User: How does a small helical binder grip a surface where exposed aromatic rings sit among acidic side chains and open backbone groups? The target is an ImmA/IrrE family metallo-endopeptidase from Metabacillus.

Target sequence: MNYQMTRLEQKIKEIYYELGIYLPHEIDPYHIANEYNVWIYFHDNVSEVYKRREGTEDLYSMYLDERLSLQEQWQDFCHEFGHVVEHVGNQDKLRKPFKKLQERQANNFMYHFAVPTFMLLNYELANYHGDGITFIIEKFNVTREFAFKRLEMFRRQLNQVQMDKQFMEIINNKKVINYCKNIEPKEVPVHAKDIVALAISRKLAKEGVSL

Starting minibinder sequence: MSAKAMKRWLKHMKKQIKKMEKPLKKLLKSGGGSGKTPAKAAKAFKKQLKRQEKMYKKYEKQLKKLEKKEKKS

Backbone model:
């Protein structure tokens, strides 16, 4: 099965390739930070990053929460690095709706940067349920909770590709019409069946899935 | 995480700590001529260097645990 990476997953692969990082054990936050002109500091507070202008170049001061574990600090590095990649510092966060979006984007970036899809795909022969959580913890140095959430995201993405194939096959056959309308088929009018099929087709077209 | 990867993290972290020491030494040398502002900046830098060294020791402890685990494997 050919997995199609999202735009974010492709961007993360490109970032790592430009850094010369291809395997989990090559990941090094200080190397990454150095290449992006990020200075890592510590403080007794929530992690944050500031964008600074120094003459001809931007630099970033990233403060990591010293109260956290190594794994949690790595996860916070990835979150704040999401802001660095988007060229956004703490002082550049604007109105409330845009702040919320920026933080959601940085949070999503965090999961994919700490545990990159392109690296996970190299290990697809392993069954990730159960053993996969331990594997992610050990390879990517994240907490168990983080590894669980990331594996769920990855599994859901894989299952979505498989379900899209099955759904497209069903839509192209009479079975799709029956399955989509098989809620009490005797009692469902023919018109209602057509409306449900149309709604599904519009949803898939809106999401960029070709019928 | 491998002990080799952790050694690399510590190596680069140590490089950053050394880079931070240069500005502190410069501030301490110029302190006699600058009044309160350089002394305040030097104190803040010194505090940050202590935080860095504390975190380095914490990571070094983690490395020792990894080295022990790998030798038993």
């Amino acid at each position: 099965m050919n997995y199609q990476m999202t735009r974010l997953e492709q961007k993360i692969k490109e970032i790592y390739y430009e850094l010369g990082i291809y395997l989990p054990h090559e990941i090094d936050p200080y190397h990454i930070a150095n290449e992006y002109n990020v200075w890592i500091y510590f403080h007794d507070n929530v992690s944050e990053v500031y964008k600074r202008r120094e003459g001809t170049e931007d630099l970033y001061s990233m403060y990591l929460d010293e109260r956290l574990s190594l794994q949690e600090q790595w996860q916070d590095f990835c979150h704040e690095f999401g802001h660095v990649v988007e060229h956004v510092g703490n002082q550049d966060k604007l109105r409330k709706p845009f702040k919320k979006l920026q933080e959601r984007q940085a949070n999503n970036f965090m999961y994919h940067f700490a545990v990159p899809t392109f690296m996970l795909l190299n290990y697809e022969l392993a069954n990730y349920h159960g053993d996969g959580i331990t594997f992610i913890i050990e390879k990517f140095n994240v907490t168990r909770e983080f590894a669980f959430k990331r594996l769920e995201m990855f599994r859901r993405q894989l299952n979505q590709v498989q379900m899209d194939k099955q759904f497209m096959e069903i839509i192209n056959n009479k079975k799709v019409i029956n399955y989509c309308k098989n809620i009490e088929p005797k009692e469902v009018p023919v018109h209602a069946k057509d409306i449900v099929a149309l709604a599904i087709s519009r949803k898939l077209a809106k999401e960029g899935v070709s019928l | 995480m491998s002990a080799k990867a952790m050694k690399r993290w510590l190596k680069h972290m140590k490089k950053q700590i050394k880079k931070m020491e240069k500005p502190l030494k410069k501030l301490l040398k110029s302190g006699g001529g600058s009044g309160k502002t350089p002394a305040k900046a030097a104190k803040a830098f010194k505090k940050q260097l202590k935080r860095q060294e504390k975190m380095y020791k914490k990571y070094e402890k983690q490395l020792k645990k990894l080295e022990k685990k790998e030798k038993k494997s």

Model: It must cover the rings while giving buried polar groups partners. Here two binder helices lie across a target strand and its neighboring helices and loops. Every structure and outcome I describe is computed, not measured. Each design is compared with the parent, the best so far, and substitutions are always in the binder.

User: Binder Trp9 hydrogen-bonds to the target's Ile27 backbone and contacts Asp28, Pro29, Leu70 and Trp74. Lys19 rests on target Trp39, while Arg51 touches Phe42 and His43 and salt-bridges Glu66. Do Trp9 to Tyr, Lys19 to Arg and Arg51 to Ile keep, gain or lose binding?

Model: They likely lose a great deal. Tyr9 misses the hydrogen bond and target Trp74, Arg19 only grazes Asn34, and Ile51 cannot pair with Glu66. Binder Lys54 takes over that pairing, apparently without compensating.

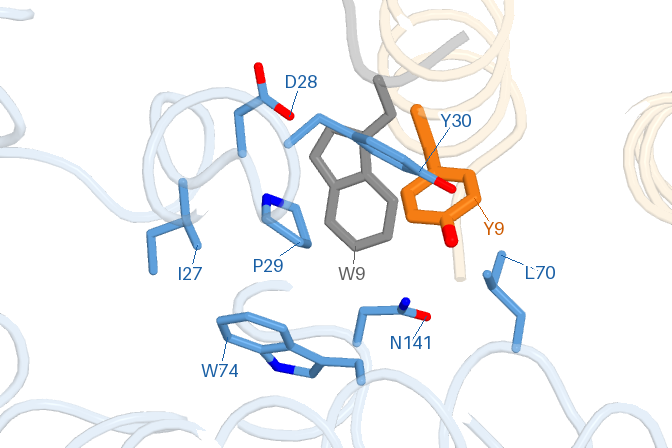
Trp9 to Tyr near target Ile27, Pro29 and Trp74, with the old side chain gray, the new orange and target residues blue. Each close-up shows one of several predicted models, with close polar atoms joined by dashes; some don't hold up in repeat predictions, and the text doesn't count them.

User: Met13 lies against target Tyr30 and Phe42; Gln48 contacts Tyr41 and bonds to the Phe42 backbone. Do Met13 to Tyr and Gln48 to Asn reduce the hold?

Model: Yes, the predicted hold is much weaker. Both keep their partners, but the binder shifts and Trp9 loses its backbone bond. The bulkier tyrosine may be responsible, though neither change is isolated.

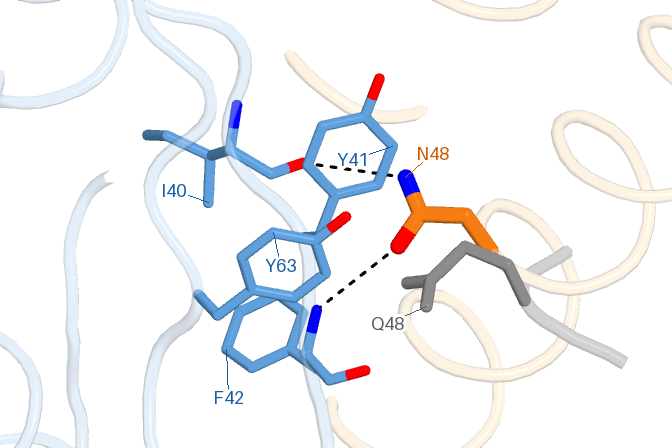
Gln48 to Asn beside target Ile40, Tyr41 and Phe42.

User: Would Gln16 to Gly, Lys19 to Arg and Lys69 to Arg hurt? Gln16 contacts target Tyr30, Trp39 and the Ile40 backbone, Lys19 touches Trp39, and Lys69 brushes Glu138.

Model: Yes, they are predicted to hurt. Arg19 keeps Trp39 and bonds to Asn34, but Gly16 and Arg69 make no lasting contact. Glycine probably costs both packing and helix stability.

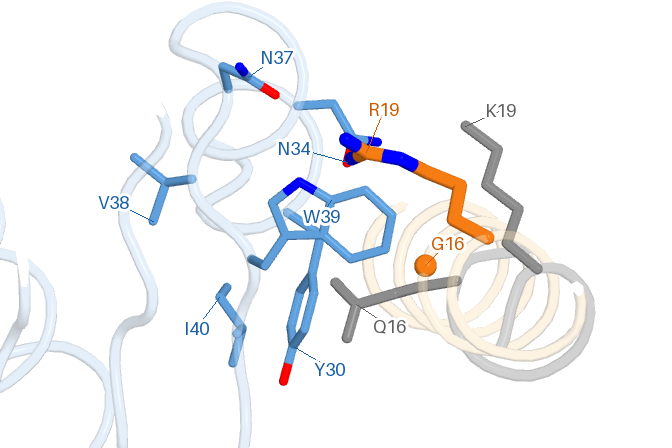
Gln16 to Gly and Lys19 to Arg near target Tyr30, Asn34 and Trp39.

User: What is expected of Arg51 to Ile with Met55 to Leu? Arg51 pairs with target Glu66, and Met55 touches Phe42, Glu66 and Gln73.

Model: A likely loss of binding. Ile51 barely reaches the target, and Leu55 drops Gln73. Losing the salt bridge is a plausible cause.

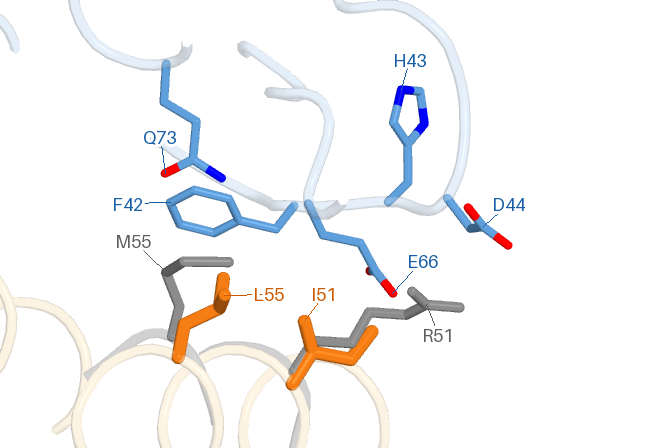
Arg51 to Ile and Met55 to Leu near target Phe42, Glu66 and Gln73.

User: Do Gln48 to Arg, at target Tyr41 and Phe42, and Arg51 to Asp, at Glu66, loosen the grip?

Model: Yes, the modelled grip is far weaker. Arg48 packs against Tyr41 and Tyr63 but approaches the target's Arg52, while Asp51 faces Glu66. Both probably suffer like-charge repulsion.

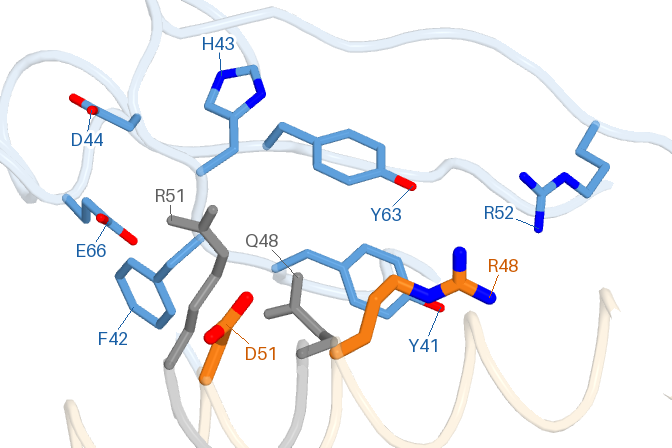
Gln48 to Arg and Arg51 to Asp near target Tyr41, Arg52 and Glu66.

User: Would uncharged replacements at those same contacts, Gln48 to Val and Arg51 to Gln, hurt?

Model: Yes, they should hurt, though less severely. Val48 keeps target Tyr41 without the backbone bond, and Gln51 only skims Phe42 and Glu66. Hydrogen-bonding ability seems no substitute for arginine's reach and charge.

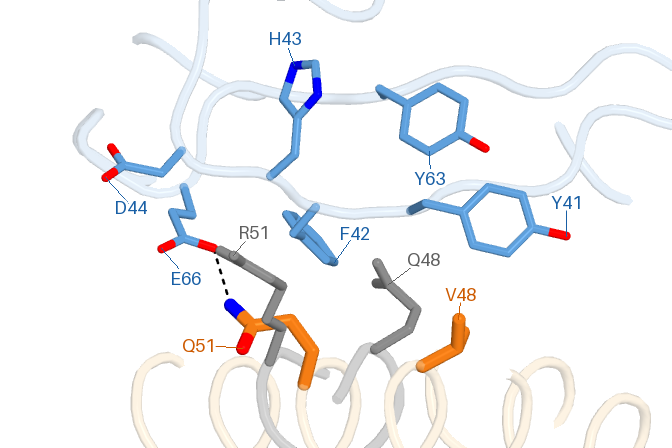
Gln48 to Val and Arg51 to Gln near target Tyr41, Phe42 and Glu66.

User: Met1 contacts target Glu138 and Asn141, Trp9 bonds to Ile27, and Gln52 bonds to the Ile40 backbone while touching Phe42. How do Met1 to Arg, Trp9 to Phe and Gln52 to Val fare?

Model: They likely lose binding heavily. Arg1 hardly engages, Phe9 misses target Trp74, and Val52 packs against Tyr41 and Phe42. Neither Phe9 nor Val52 has a side-chain donor, which may leave two target backbone groups unpartnered.

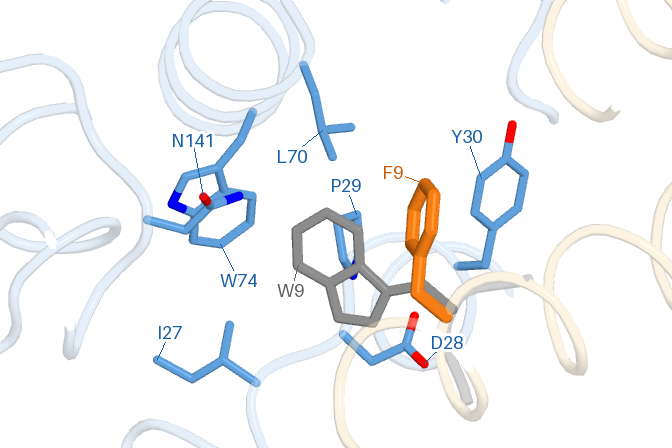
Trp9 to Phe near target Ile27, Pro29 and Trp74.

User: Met6 touches target Leu70. Does Met6 to Trp, with Met13 to Tyr at Tyr30 and Phe42 and Gln48 to Asn at Tyr41, reduce the hold?

Model: Yes, sharply, in the prediction. No reliable binding arrangement emerges, so contacts cannot explain it, but tryptophan evidently fails to rescue the other two substitutions.

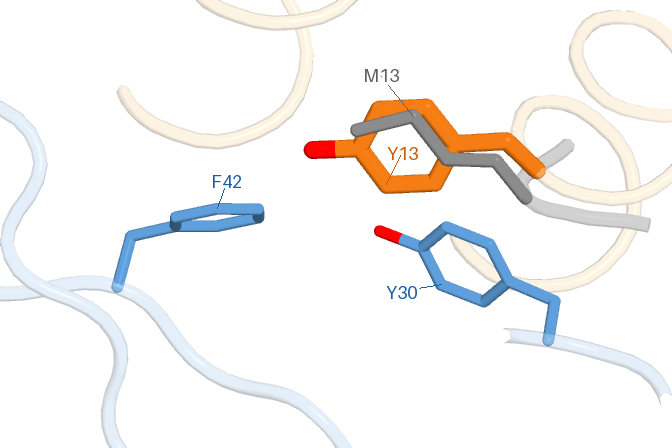
Met13 to Tyr, laid onto the parent's pose, beside target Tyr30 and Phe42.

User: Would Met20 to Lys, Gln48 to Glu and Met55 to Ile hurt? Met20 covers target Trp39 and Tyr41, Gln48 touches Tyr41, and Met55 touches Phe42.

Model: Yes, they are predicted to hurt badly. The binder's placement becomes uncertain. Introducing two charges beside aromatic rings may be costly, but that is conjecture.

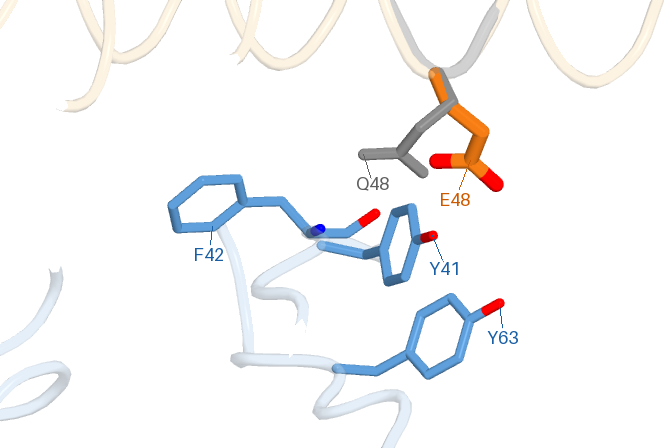
Gln48 to Glu, laid onto the parent's pose, near target Tyr41, Phe42 and Tyr63.

User: Lys29 has no stable target contact, and Gln52 meets target Ile40 and Phe42. Do Lys29 to Arg and Gln52 to Asn keep, gain or lose binding?

Model: They likely gain, and this becomes the parent. Arg29 stays clear, Asn52 keeps both contacts, and binder Gln16 adds bonds to target Asn34 and the Val38 backbone. The shorter amide may seat the helices better, though its effect is not isolated.

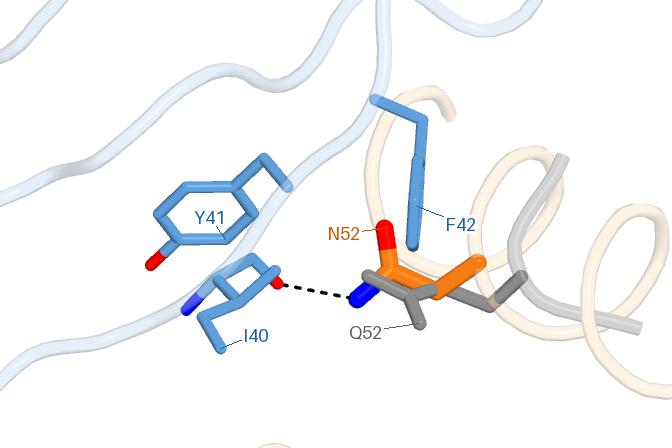
Gln52 to Asn beside target Ile40, Tyr41 and Phe42.

User: Do Met13 to Ile, Arg51 to Gln and Met55 to Thr weaken the hold? Both methionines touch target Phe42, and Arg51 still pairs with Glu66.

Model: Yes, the computed hold falls steeply, with no dependable pose. The salt bridge cannot form, and beta-branched residues may suit these helical positions less than flexible methionine.

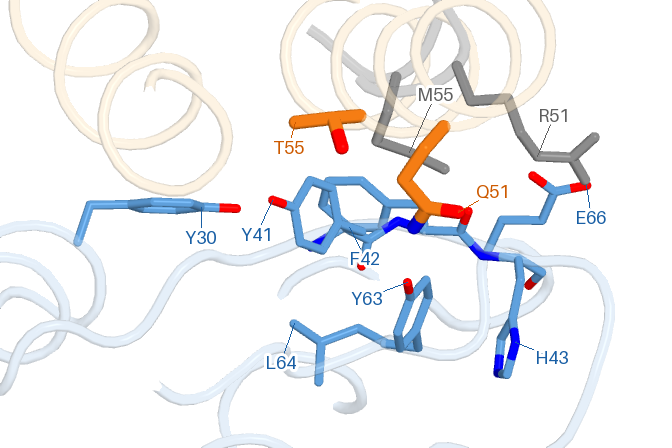
Arg51 to Gln and Met55 to Thr, laid onto the parent's pose, near target Phe42 and Glu66.

User: Would His12 to Thr, Pro23 to Glu and Gln48 to Leu hurt? His12 bonds to target Asp28, Pro23 has no steady partner, and Gln48 contacts Tyr41, Tyr63 and the Phe42 backbone.

Model: No, they should help, and all three carry forward. Thr12 keeps the Asp28 bond and adds packing against Tyr30. Leu48 retains only Tyr41, so the backbone bond appears dispensable. Glu23 makes no contact, but removing proline may steady the first helix. The credit cannot be divided.

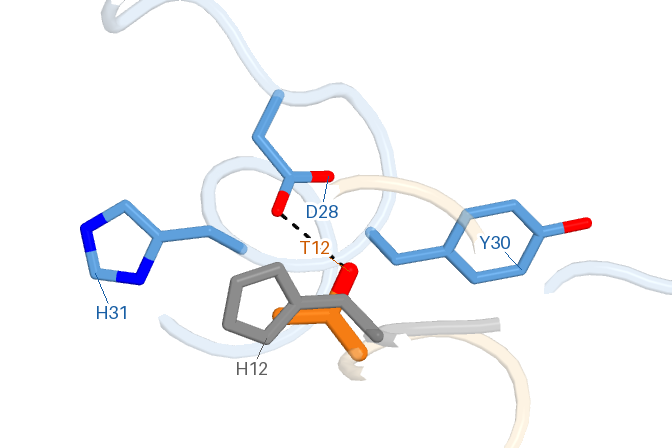
His12 to Thr near target Asp28, Tyr30 and His31.

User: Ser30 sits off the interface, and Gln62 grazes target Leu70. What do Ser30 to Glu and Gln62 to Met do to binding?

Model: They likely keep it about level, so the parent stays. Glu30 remains uninvolved, and Met62 settles against Leu70, perhaps too peripherally to matter.

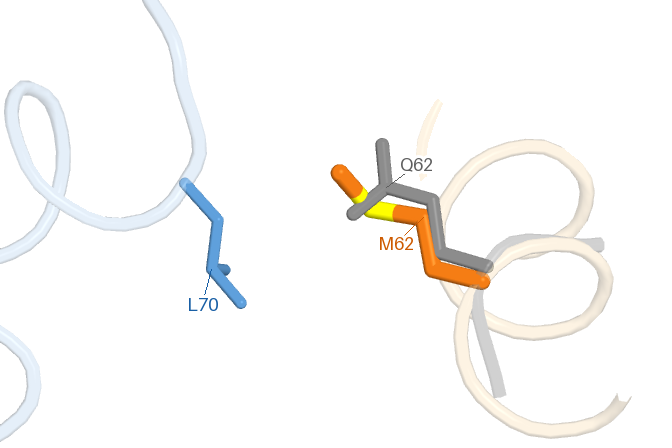
Gln62 to Met beside target Leu70.

User: Do Gly32 to Lys, away from the target, and Phe45 to Leu, at target Tyr41, reduce the hold?

Model: No, the predicted hold is essentially unaffected, and the parent stands. Neither new residue makes steady contact, suggesting that Phe45 contributes little.

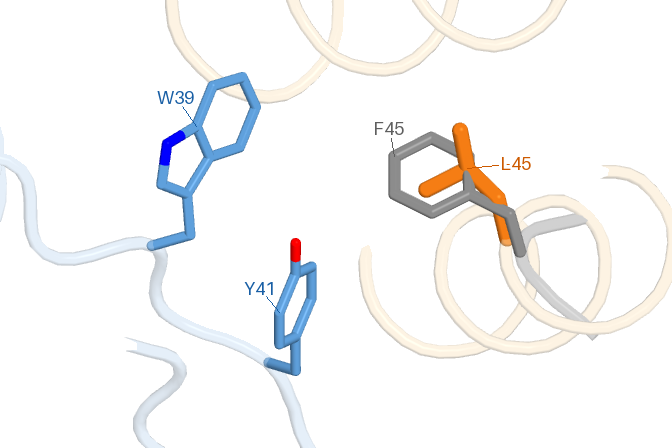
Phe45 to Leu near target Trp39 and Tyr41.

User: Would Arg8 to Ser and Asn52 to Val hurt? Arg8 touches target Glu26, and Asn52 meets the Ile40 backbone and Phe42.

Model: Yes, they are predicted to hurt greatly, leaving no trustworthy pose. Both designs with Val52 fare badly, consistent with a need for an amide there, although Ser8 may share the blame.

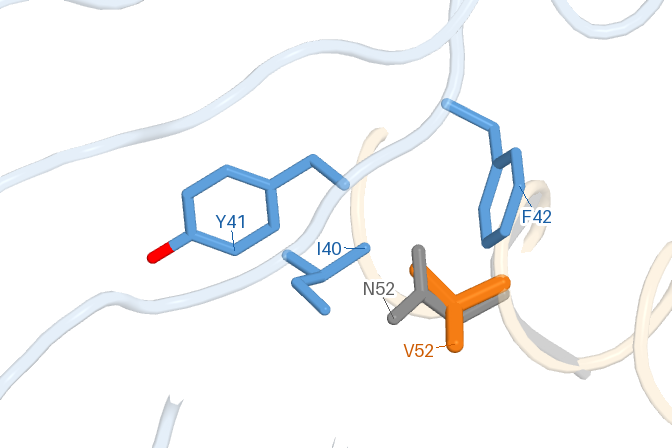
Asn52 to Val, laid onto the parent's pose, near target Ile40, Tyr41 and Phe42.

User: Gln16 contacts target Tyr30, Trp39 and Ile40, Lys19 meets Asn34 and Trp39, and Lys58 brushes Glu66. Do Gln16 to Arg, Lys19 to Gln and Lys58 to Arg keep, gain or lose binding?

Model: They likely keep it, and are not carried forward. Arg16 bonds to target Asn34 and the Val38 backbone, and both it and Gln19 touch Trp39. Arg58 bonds to the Glu66 and Leu68 backbones. These gains may simply offset the lost bonds from positions 16 and 19.

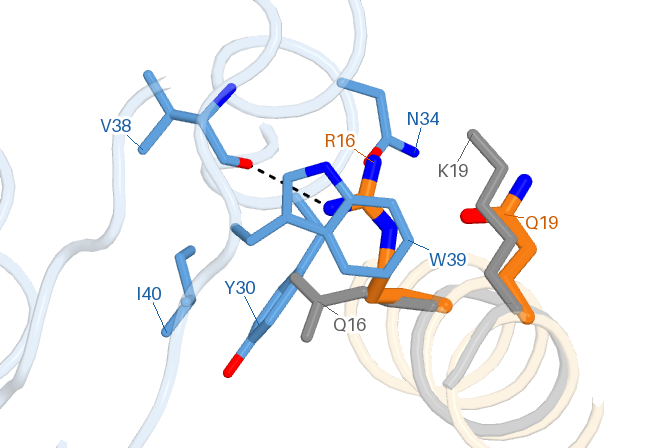
Gln16 to Arg and Lys19 to Gln near target Asn34, Val38 and Trp39.

User: Which design is best overall?

Model: The one combining His12 to Thr, Pro23 to Glu, Lys29 to Arg, Gln48 to Leu and Gln52 to Asn. It is predicted to bind far better than the start, with a confidently modelled interface.

Final sequence: MSAKAMKRWLKTMKKQIKKMEKELKKLLRSGGGSGKTPAKAAKAFKKLLKRNEKMYKKYEKQLKKLEKKEKKS

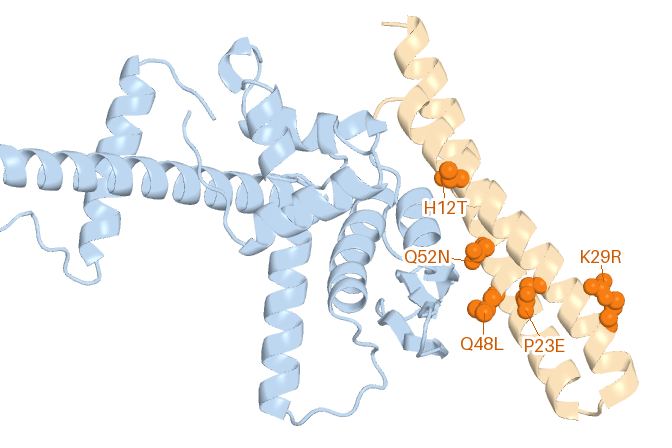
The final complex, with the target pale blue, the binder pale orange and substituted side chains as orange spheres.

User: What does this target want from a binder?

Model: The predictions favor side chains that pack while also hydrogen-bonding: Trp9 at the target's Ile27 backbone and Trp74, Asn52 at Ile40 and Phe42, and Thr12 at Asp28 and Tyr30. Position 16 suits a long polar residue, and Arg51 supplies a positive partner for target Glu66. Binder methionines 13, 20 and 55 and Leu48 cover the target's aromatic rings, while positions 45 and 62 appear tolerant.

They disfavor smaller rings at 9, glycine at 16, valine at 52, charge at 48, and replacing Arg51 or those methionines. Because substitutions always come in groups, each preference remains an inference.